The target is large ribosomal subunit protein bL21: MYVIVEINGQQFKAEQGKKLFVHHIQNAESGAVVEFDKVLLVDNNGEVTVGVPTVEGAKVVCEVLSPLVKGDKVLVFHKKRRKGYRKLNGHRQQFTEVSIKEVIA

The starting binder is a nanobody, numbered sequentially along its chain: QVKLQESGGGLVQPGESLTLSCAVSVRGRRILILGWYRQAPGKQREMVASIDLDGIKLYLDSVKGRFTVSRDNTKNTVKLQMNSLKPEDTAIYYCNAEIRDYYDSENYWGQGTQVTVSS

A model of the two together, with the target as the first chain:
């Protein structure tokens, strides 16, 4: 099962046990819990639920691994990259590394 | 000029619930992050929960599943729903707001509200 979650205007594929690099989350410390609840789509092994605009009650629960990661070594390209994805050139982006602990749908 | 008003603290038994509320009075400035910190006697102040403009929620690991933070951007209000309270949750709870100030931001604090969970 995976979901598509919107975080700071960007879409991410989220699956339990995977990692994400998201825009820096202020005040995040290693071990803190982060919840993302703008779930746009749930794909449960081919059973697709599409949000209107979000899937109510769905969320992604993460643990913070690295609160601050700088530079461009973490470029997580979304499946919709060709639809006007902004390139991260021109300045050093700040990211938070999280581990996806639970996907609730 | 910036004013934070907390409410909802009190004395409860273990397993009971409380809702903390904080209203932020500010004109023409954007509140970036709203949150709750707590300080127990003899301990350092710690972040309990926060929520940013995009609705991204942070929690202290020990309160996950028991506490829920929410904000109302039209009323500039943050709430903390505290369920299944334990004696170790006893502390003064402080509202915190990170508010935009030109090129940076400043943190503002409430005076605190006591939460006591009897042992």
């Amino acid at each position: 099962m995976y979901v598509i979650v919107e975080i700071n205007g960007q879409q991410f594929k989220a699956e339990q046990g995977k990692k994400l690099f998201v825009h820096h989350i202020q005040n995040a410390e290693s071990g803190a819990v982060v919840e993302f609840d703008k779930v746009l789509l749930v794909d449960n092994n081919g059973e697709v639920t599409v949000g209107v605009p979000t899937v109510e009650g769905a969320k992604v629960v993460c643990e913070v691994l690295s609160p601050l990661v700088k530079g461009d070594k973490v470029l997580v390209f979304h499946k919709k990259r060709r639809k006007g994805y902004r390139k991260l050139n021109g300045h050093r982006q700040q990211f938070t590394e999280v581990s996806i602990k639970e996907v609730i749908a | 000029q910036v004013k934070l008003q907390e409410s909802g603290g009190g004395l409860v038994q273990p397993g009971e619930s409380l809702t903390l509320s904080c209203a932020v009075s500010v004109r023409g400035r954007r509140i970036l992050i709203l949150g709750w910190y707590r300080q127990a006697p003899g301990k350092q102040r710690e972040m309990v929960a926060s929520i940013d403009l995009d609705g991204i929620k942070l929690y202290l690991d020990s309160v996950k599943g028991r506490f829920t933070v929410s904000r109302d951007n039209t009323k500039n209000t943050v709430k903390l729903q505290m369920n299944s309270l334990k004696p170790e949750d006893t502390a003064i709870y402080y509202c915190n707001a990170e508010i935009r100030d030109y090129y940076d931001s400043e943190n503002y604090w409430g005076q605190g509200t006591q939460v006591t969970v009897s042992s």

All structures and outcomes here are computed predictions, and none has been tested by experiment.

What happens when the binder's CDR2 takes D54S, L58A and Y59L together?

The modelled interface deteriorates sharply, and the starting design remains the baseline. In that design, binder L58 rests against target I25, N27, A28 and V34, while binder Y59 makes a backbone hydrogen bond with target V33 and leans on target E35. Binder D54 only grazes target N8 and K38. The variant cannot be placed reliably. Alanine may leave too little hydrophobic surface at 58, but the three effects cannot be separated.

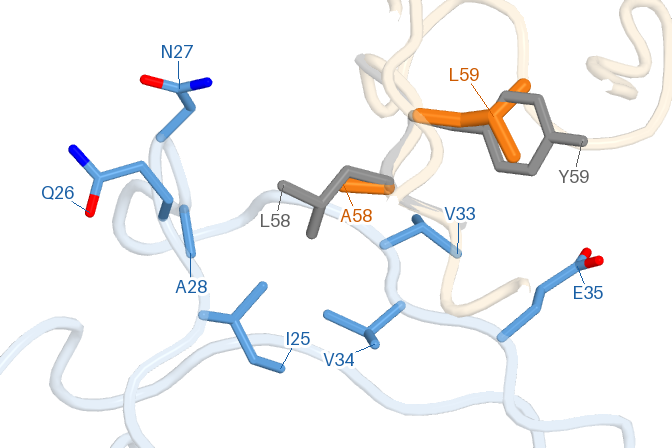
L58A and Y59L overlaid on the baseline pose, with old side chains in gray, new ones in orange, and target residues including I25, V34 and E35 in blue. The close-ups each come from a single predicted structure, whose polar contacts are dashed; a bond that most other predictions lack is treated as absent in the text.

How does the binder fare with I56L, K57R and L58F?

It is predicted to bind far worse, so the changes are dropped. In the baseline, binder I56 lies against target F36, and binder K57 pairs its backbone with that of target E35. Each replacement keeps its chemical class, yet no convincing binding arrangement emerges, suggesting that shape matters along this stretch.

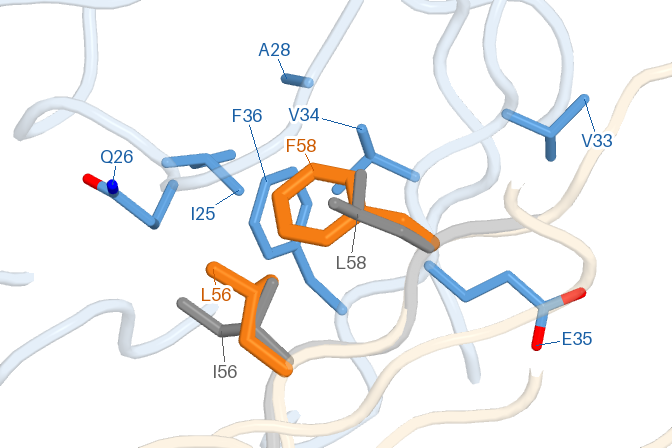
L58F and I56L overlaid on the baseline pose, near target I25, V34 and F36.

What do I99V, R100E and Y103D do in CDR3?

The design is about level by the score, and the baseline stays. None of these binder positions holds a steady contact with the target before or after, which may be why even a charge reversal is tolerated.

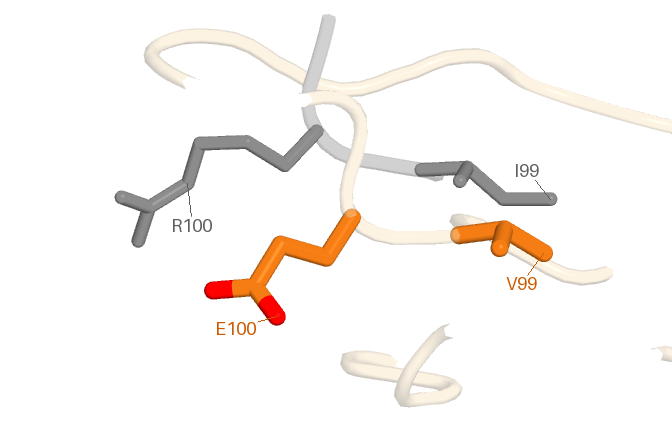
I99V and R100E, with no target residue close enough to be drawn.

What comes of combining I33G, Y59D and E98Y?

The combination is computed to be highly unfavorable and is set aside. Binder I33, in CDR1, originally sits against target Q26, which binder E98 just brushes. Glycine removes the side chain at 33, and aspartate at 59 would put a negative charge near target E35. Either could hurt, but the variant has no dependable pose in which to check.

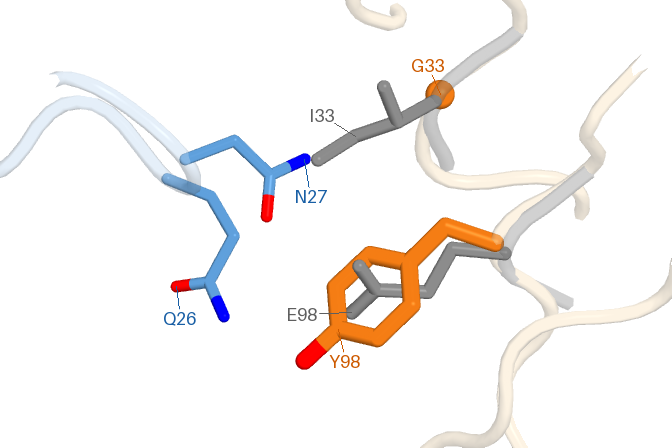
E98Y and I33G overlaid on the baseline pose, beside target Q26 and N27.

What if the only change is D54E?

The modelled interface improves, and this design becomes the baseline. Where aspartate hardly reached target N8 and K38, binder E54 settles against N8 and forms a hydrogen bond to its backbone. The charge is the same, so the gain plausibly comes from the reach of an extra methylene group.

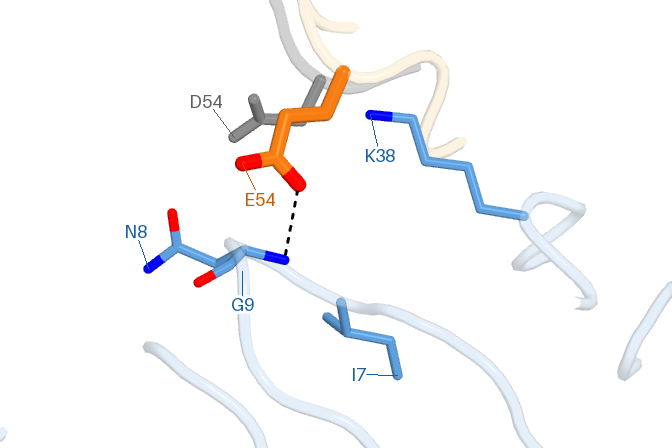
D54E with target I7, N8, G9 and K38.

How does E98D compare with this baseline?

It is predicted to bind about as well and is not carried forward. Either acid at binder position 98 makes only glancing contact with target Q26. Elsewhere, binder L58 loses its packing against target I25 and V34, with no evident effect on the outcome.

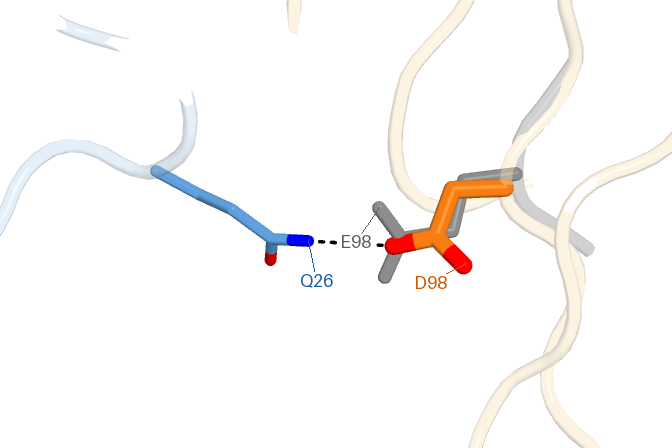
E98D beside target Q26.

What does L58R do?

By the model, it makes the nanobody far less likely to bind, and the baseline is kept. The binder's leucine occupies a largely nonpolar patch formed by target I25, N27, A28 and V34. With arginine, no reliable pose is found, perhaps because a long, charged side chain is costly to bury there.

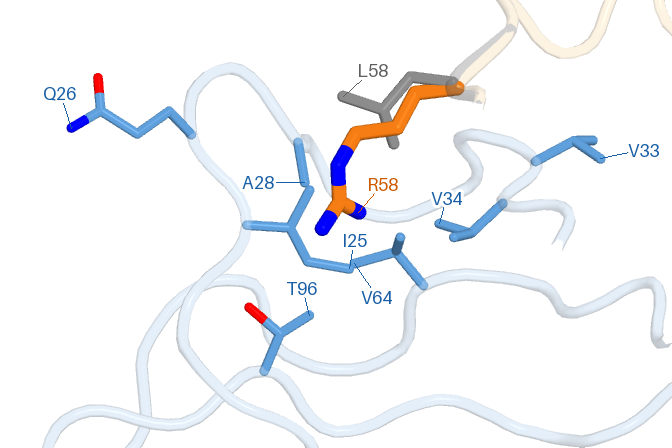
L58R overlaid on the baseline pose, with target I25, A28, V34 and V64.

And L58F on its own?

This variant is far inferior by the score and is also dropped. Phenylalanine is hydrophobic like leucine, but the model can no longer place the binder with confidence. A rigid ring may be too bulky for the space leucine fills beside target A28 and V34.

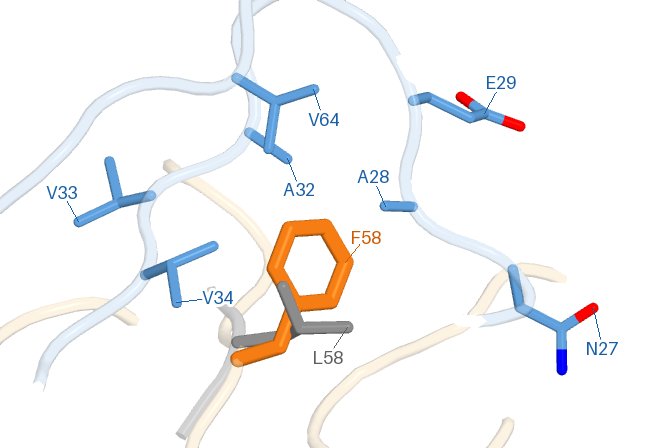
L58F among target N27, A28, A32 and V34.

Where does L58G lead?

Predicted binding is much worse, so the baseline holds. Glycine has no side chain to replace leucine's contacts with the target patch, and the binder's placement becomes uncertain. Added flexibility might also loosen the backbone hydrogen bonds made by its neighbors, binder K57 and Y59.

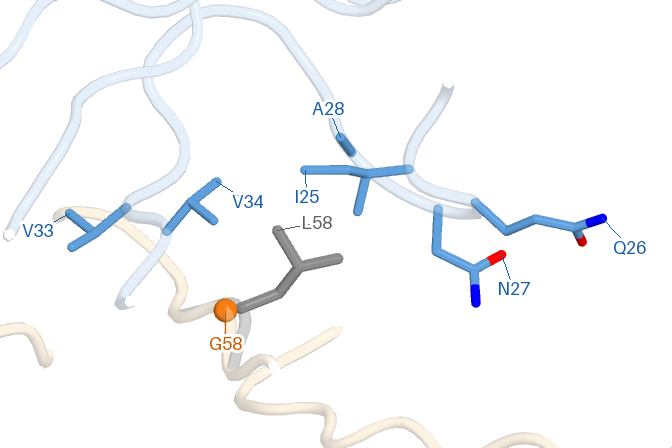
L58G overlaid on the baseline pose, near target I25, N27, A28 and V34.

What is the effect of I56F?

The change is computed to be strongly unfavorable and is not kept. Binder I56 nestles against target F36. Although two aromatic rings can pack well together, this variant yields no trustworthy pose, so the site probably lacks the room or geometry for another ring.

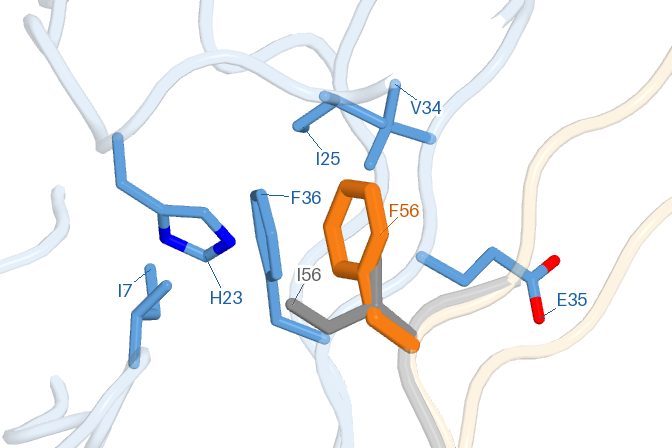
I56F overlaid on the baseline pose, with target I7, I25 and F36.

How does the trial of L58V turn out?

The design is predicted to bind better, and V58 joins E54 in the baseline. Valine keeps leucine's packing against target A28 and V34 but gives up I25 and N27, while binder framework residue M47 now meets target N27. A compact hydrophobic side chain may let the surfaces fit more comfortably. Valine also favors an extended backbone, which could support the pairing with the target strand.

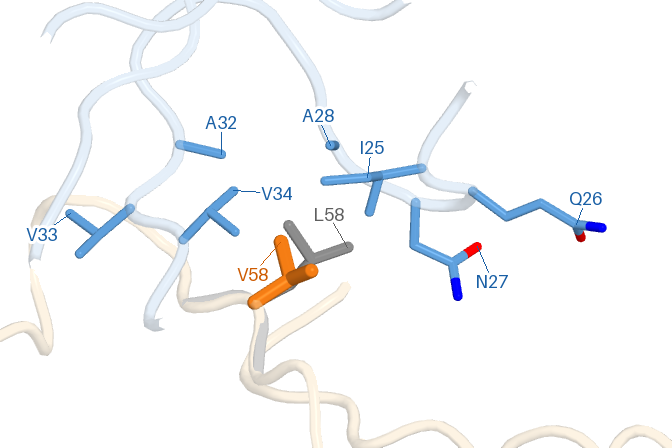
L58V with target I25, N27, A28 and V34.

What follows from I33T, G55S and I56L together?

The modelled interface deteriorates greatly, leaving the baseline as it is. Binder T33 loses isoleucine's contact with target Q26. Binder S55 only skims target D37, much as glycine skimmed E35 and D37. Binder I56 by now touches target I25 as well as F36, and leucine adds V34. However, binder M47 no longer lies against target N27, and binder E54 loses its hydrogen bond to target N8. These losses may outweigh the added contact, though this trial isolates no single change.

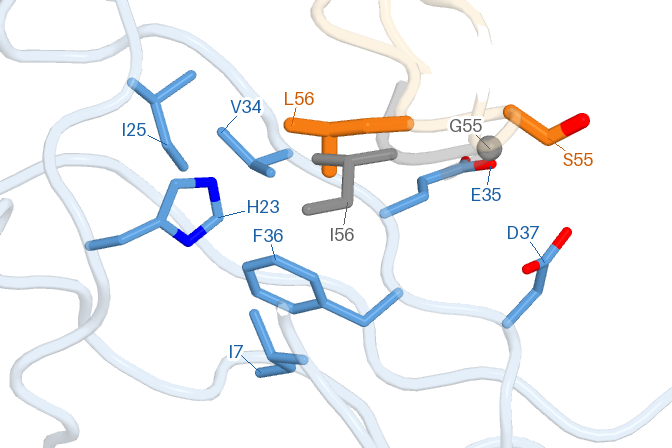
I56L and G55S near target I25, V34, F36 and D37.

What about G55L, K57E and V58A?

The nanobody is much less likely to bind, by the model, and none of the changes is kept. No clear pose remains, so explanations are tentative. Alanine offers less surface than valine to target A28 and V34. Glutamate at binder position 57 could in principle keep the backbone bond to target E35, but it would bring like charges close together.

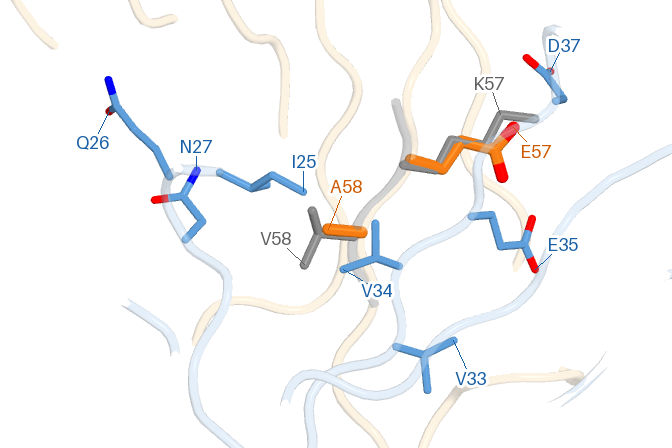
V58A and K57E overlaid on the baseline pose, with target V34, E35 and D37.

What does I56L do by itself?

It is far inferior by the score, so isoleucine stays. Leucine again adds target V34 to the contacts with I25 and F36, but binder I33 parts from target Q26, and the hydrogen bond from binder E54 to target N8 disappears again. Moving the side chain's branch point seems to shift the fit elsewhere, so more contact at one position need not benefit the whole interface.

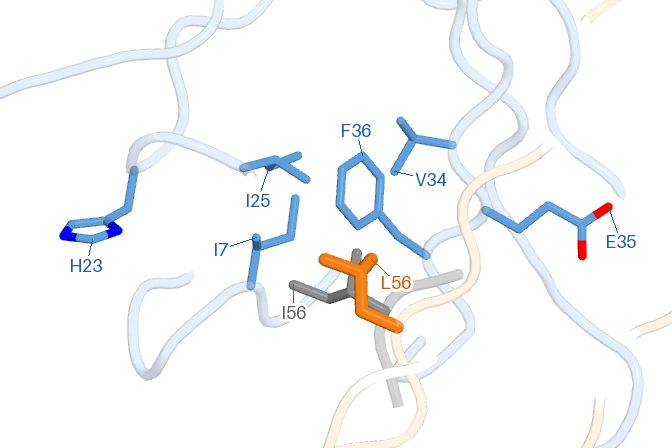
I56L among target I25, V34 and F36.

How do L53D, E54D and G55R fare as a set?

The modelled interface improves, and all three enter the baseline. Binder R55 forms a salt bridge with target D37, which glycine scarcely touched, and lies along target K38. Binder D54 gives up glutamate's contact with target I7 but keeps the packing and hydrogen bond at N8. It also gains a salt bridge with target K38, despite sitting near the like charge of target E6. Binder position 53 has no lasting contact either way.

The new charge pairs are a plausible explanation, although no change is tested alone. Aspartate at 54 made little contact in the starting design, so its value appears to depend on its surroundings.

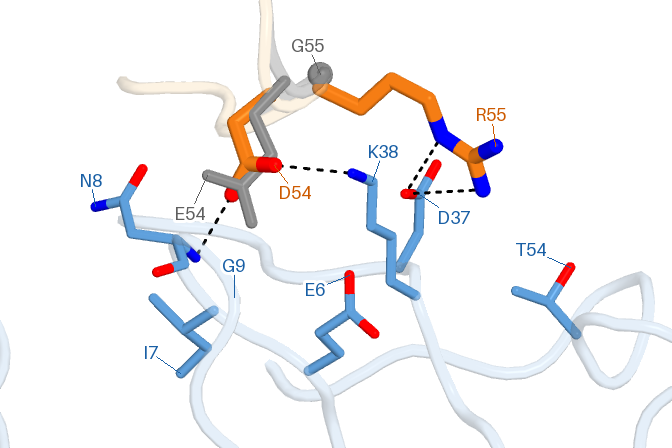
E54D and G55R with target E6, N8, D37 and K38.

What results from R55T, I56V and Y59D?

The variant is predicted to bind far worse and is discarded. It has no reliable pose, but the baseline contacts suggest several costs. Threonine cannot replace arginine's salt bridge with target D37, valine offers less surface to target I25 and F36, and aspartate may repel target E35 where tyrosine rested against it.

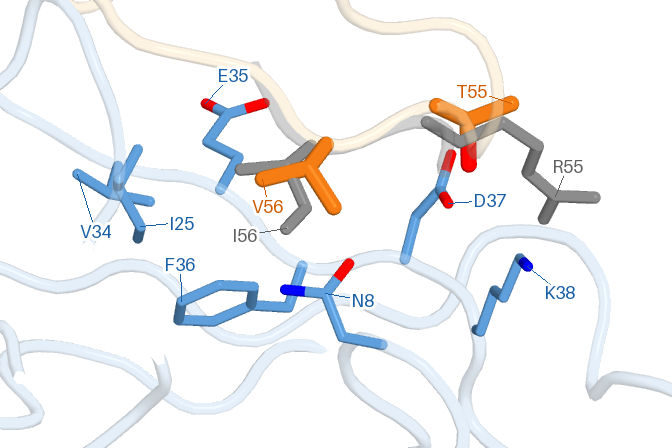
I56V and R55T overlaid on the baseline pose, near target I25, F36, D37 and K38.

Which design is best overall?

It carries L53D, G55R and L58V, with position 54 back at its original aspartate. It is far superior to the start by the score, and its interface is predicted with confidence.

Its sequence is: QVKLQESGGGLVQPGESLTLSCAVSVRGRRILILGWYRQAPGKQREMVASIDDDRIKVYLDSVKGRFTVSRDNTKNTVKLQMNSLKPEDTAIYYCNAEIRDYYDSENYWGQGTQVTVSS

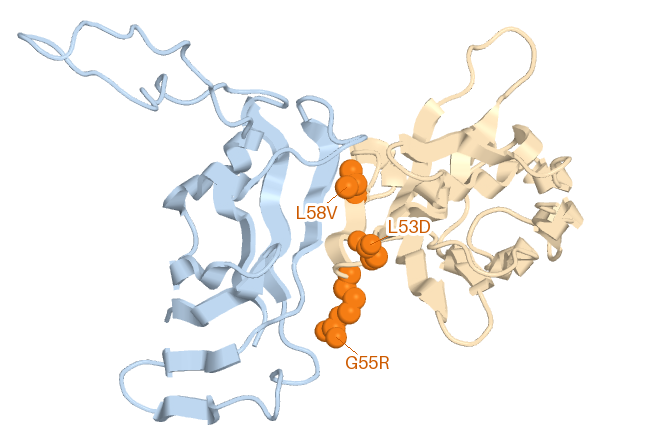
The whole final complex, with the target in pale blue, the binder in pale orange and side chains that differ from the start as orange spheres.

What does this target want from a binder?

The predictions favor a CDR2 that runs along the target's strand, with binder K57 and Y59 making backbone hydrogen bonds to target E35 and V33. Beside these bonds, they favor hydrophobic, beta-branched side chains: isoleucine at 56 against target I25 and F36, and valine at 58 against target A28 and V34, where leucine is second best. At the adjoining target loop, they favor an acid at binder position 54 that reaches the backbone of N8, with binder D54 and R55 complementing target K38 and D37. Binder I33, M47 and K64 add packing against target Q26, N27 and V33, respectively, though their individual worth is untested.

The predictions argue against arginine, phenylalanine or glycine at 58, and against leucine or phenylalanine at 56. Replacing binder I33 or Y59 also looks risky, but only on the evidence of combined changes, while trials confined to CDR3 make little computed difference.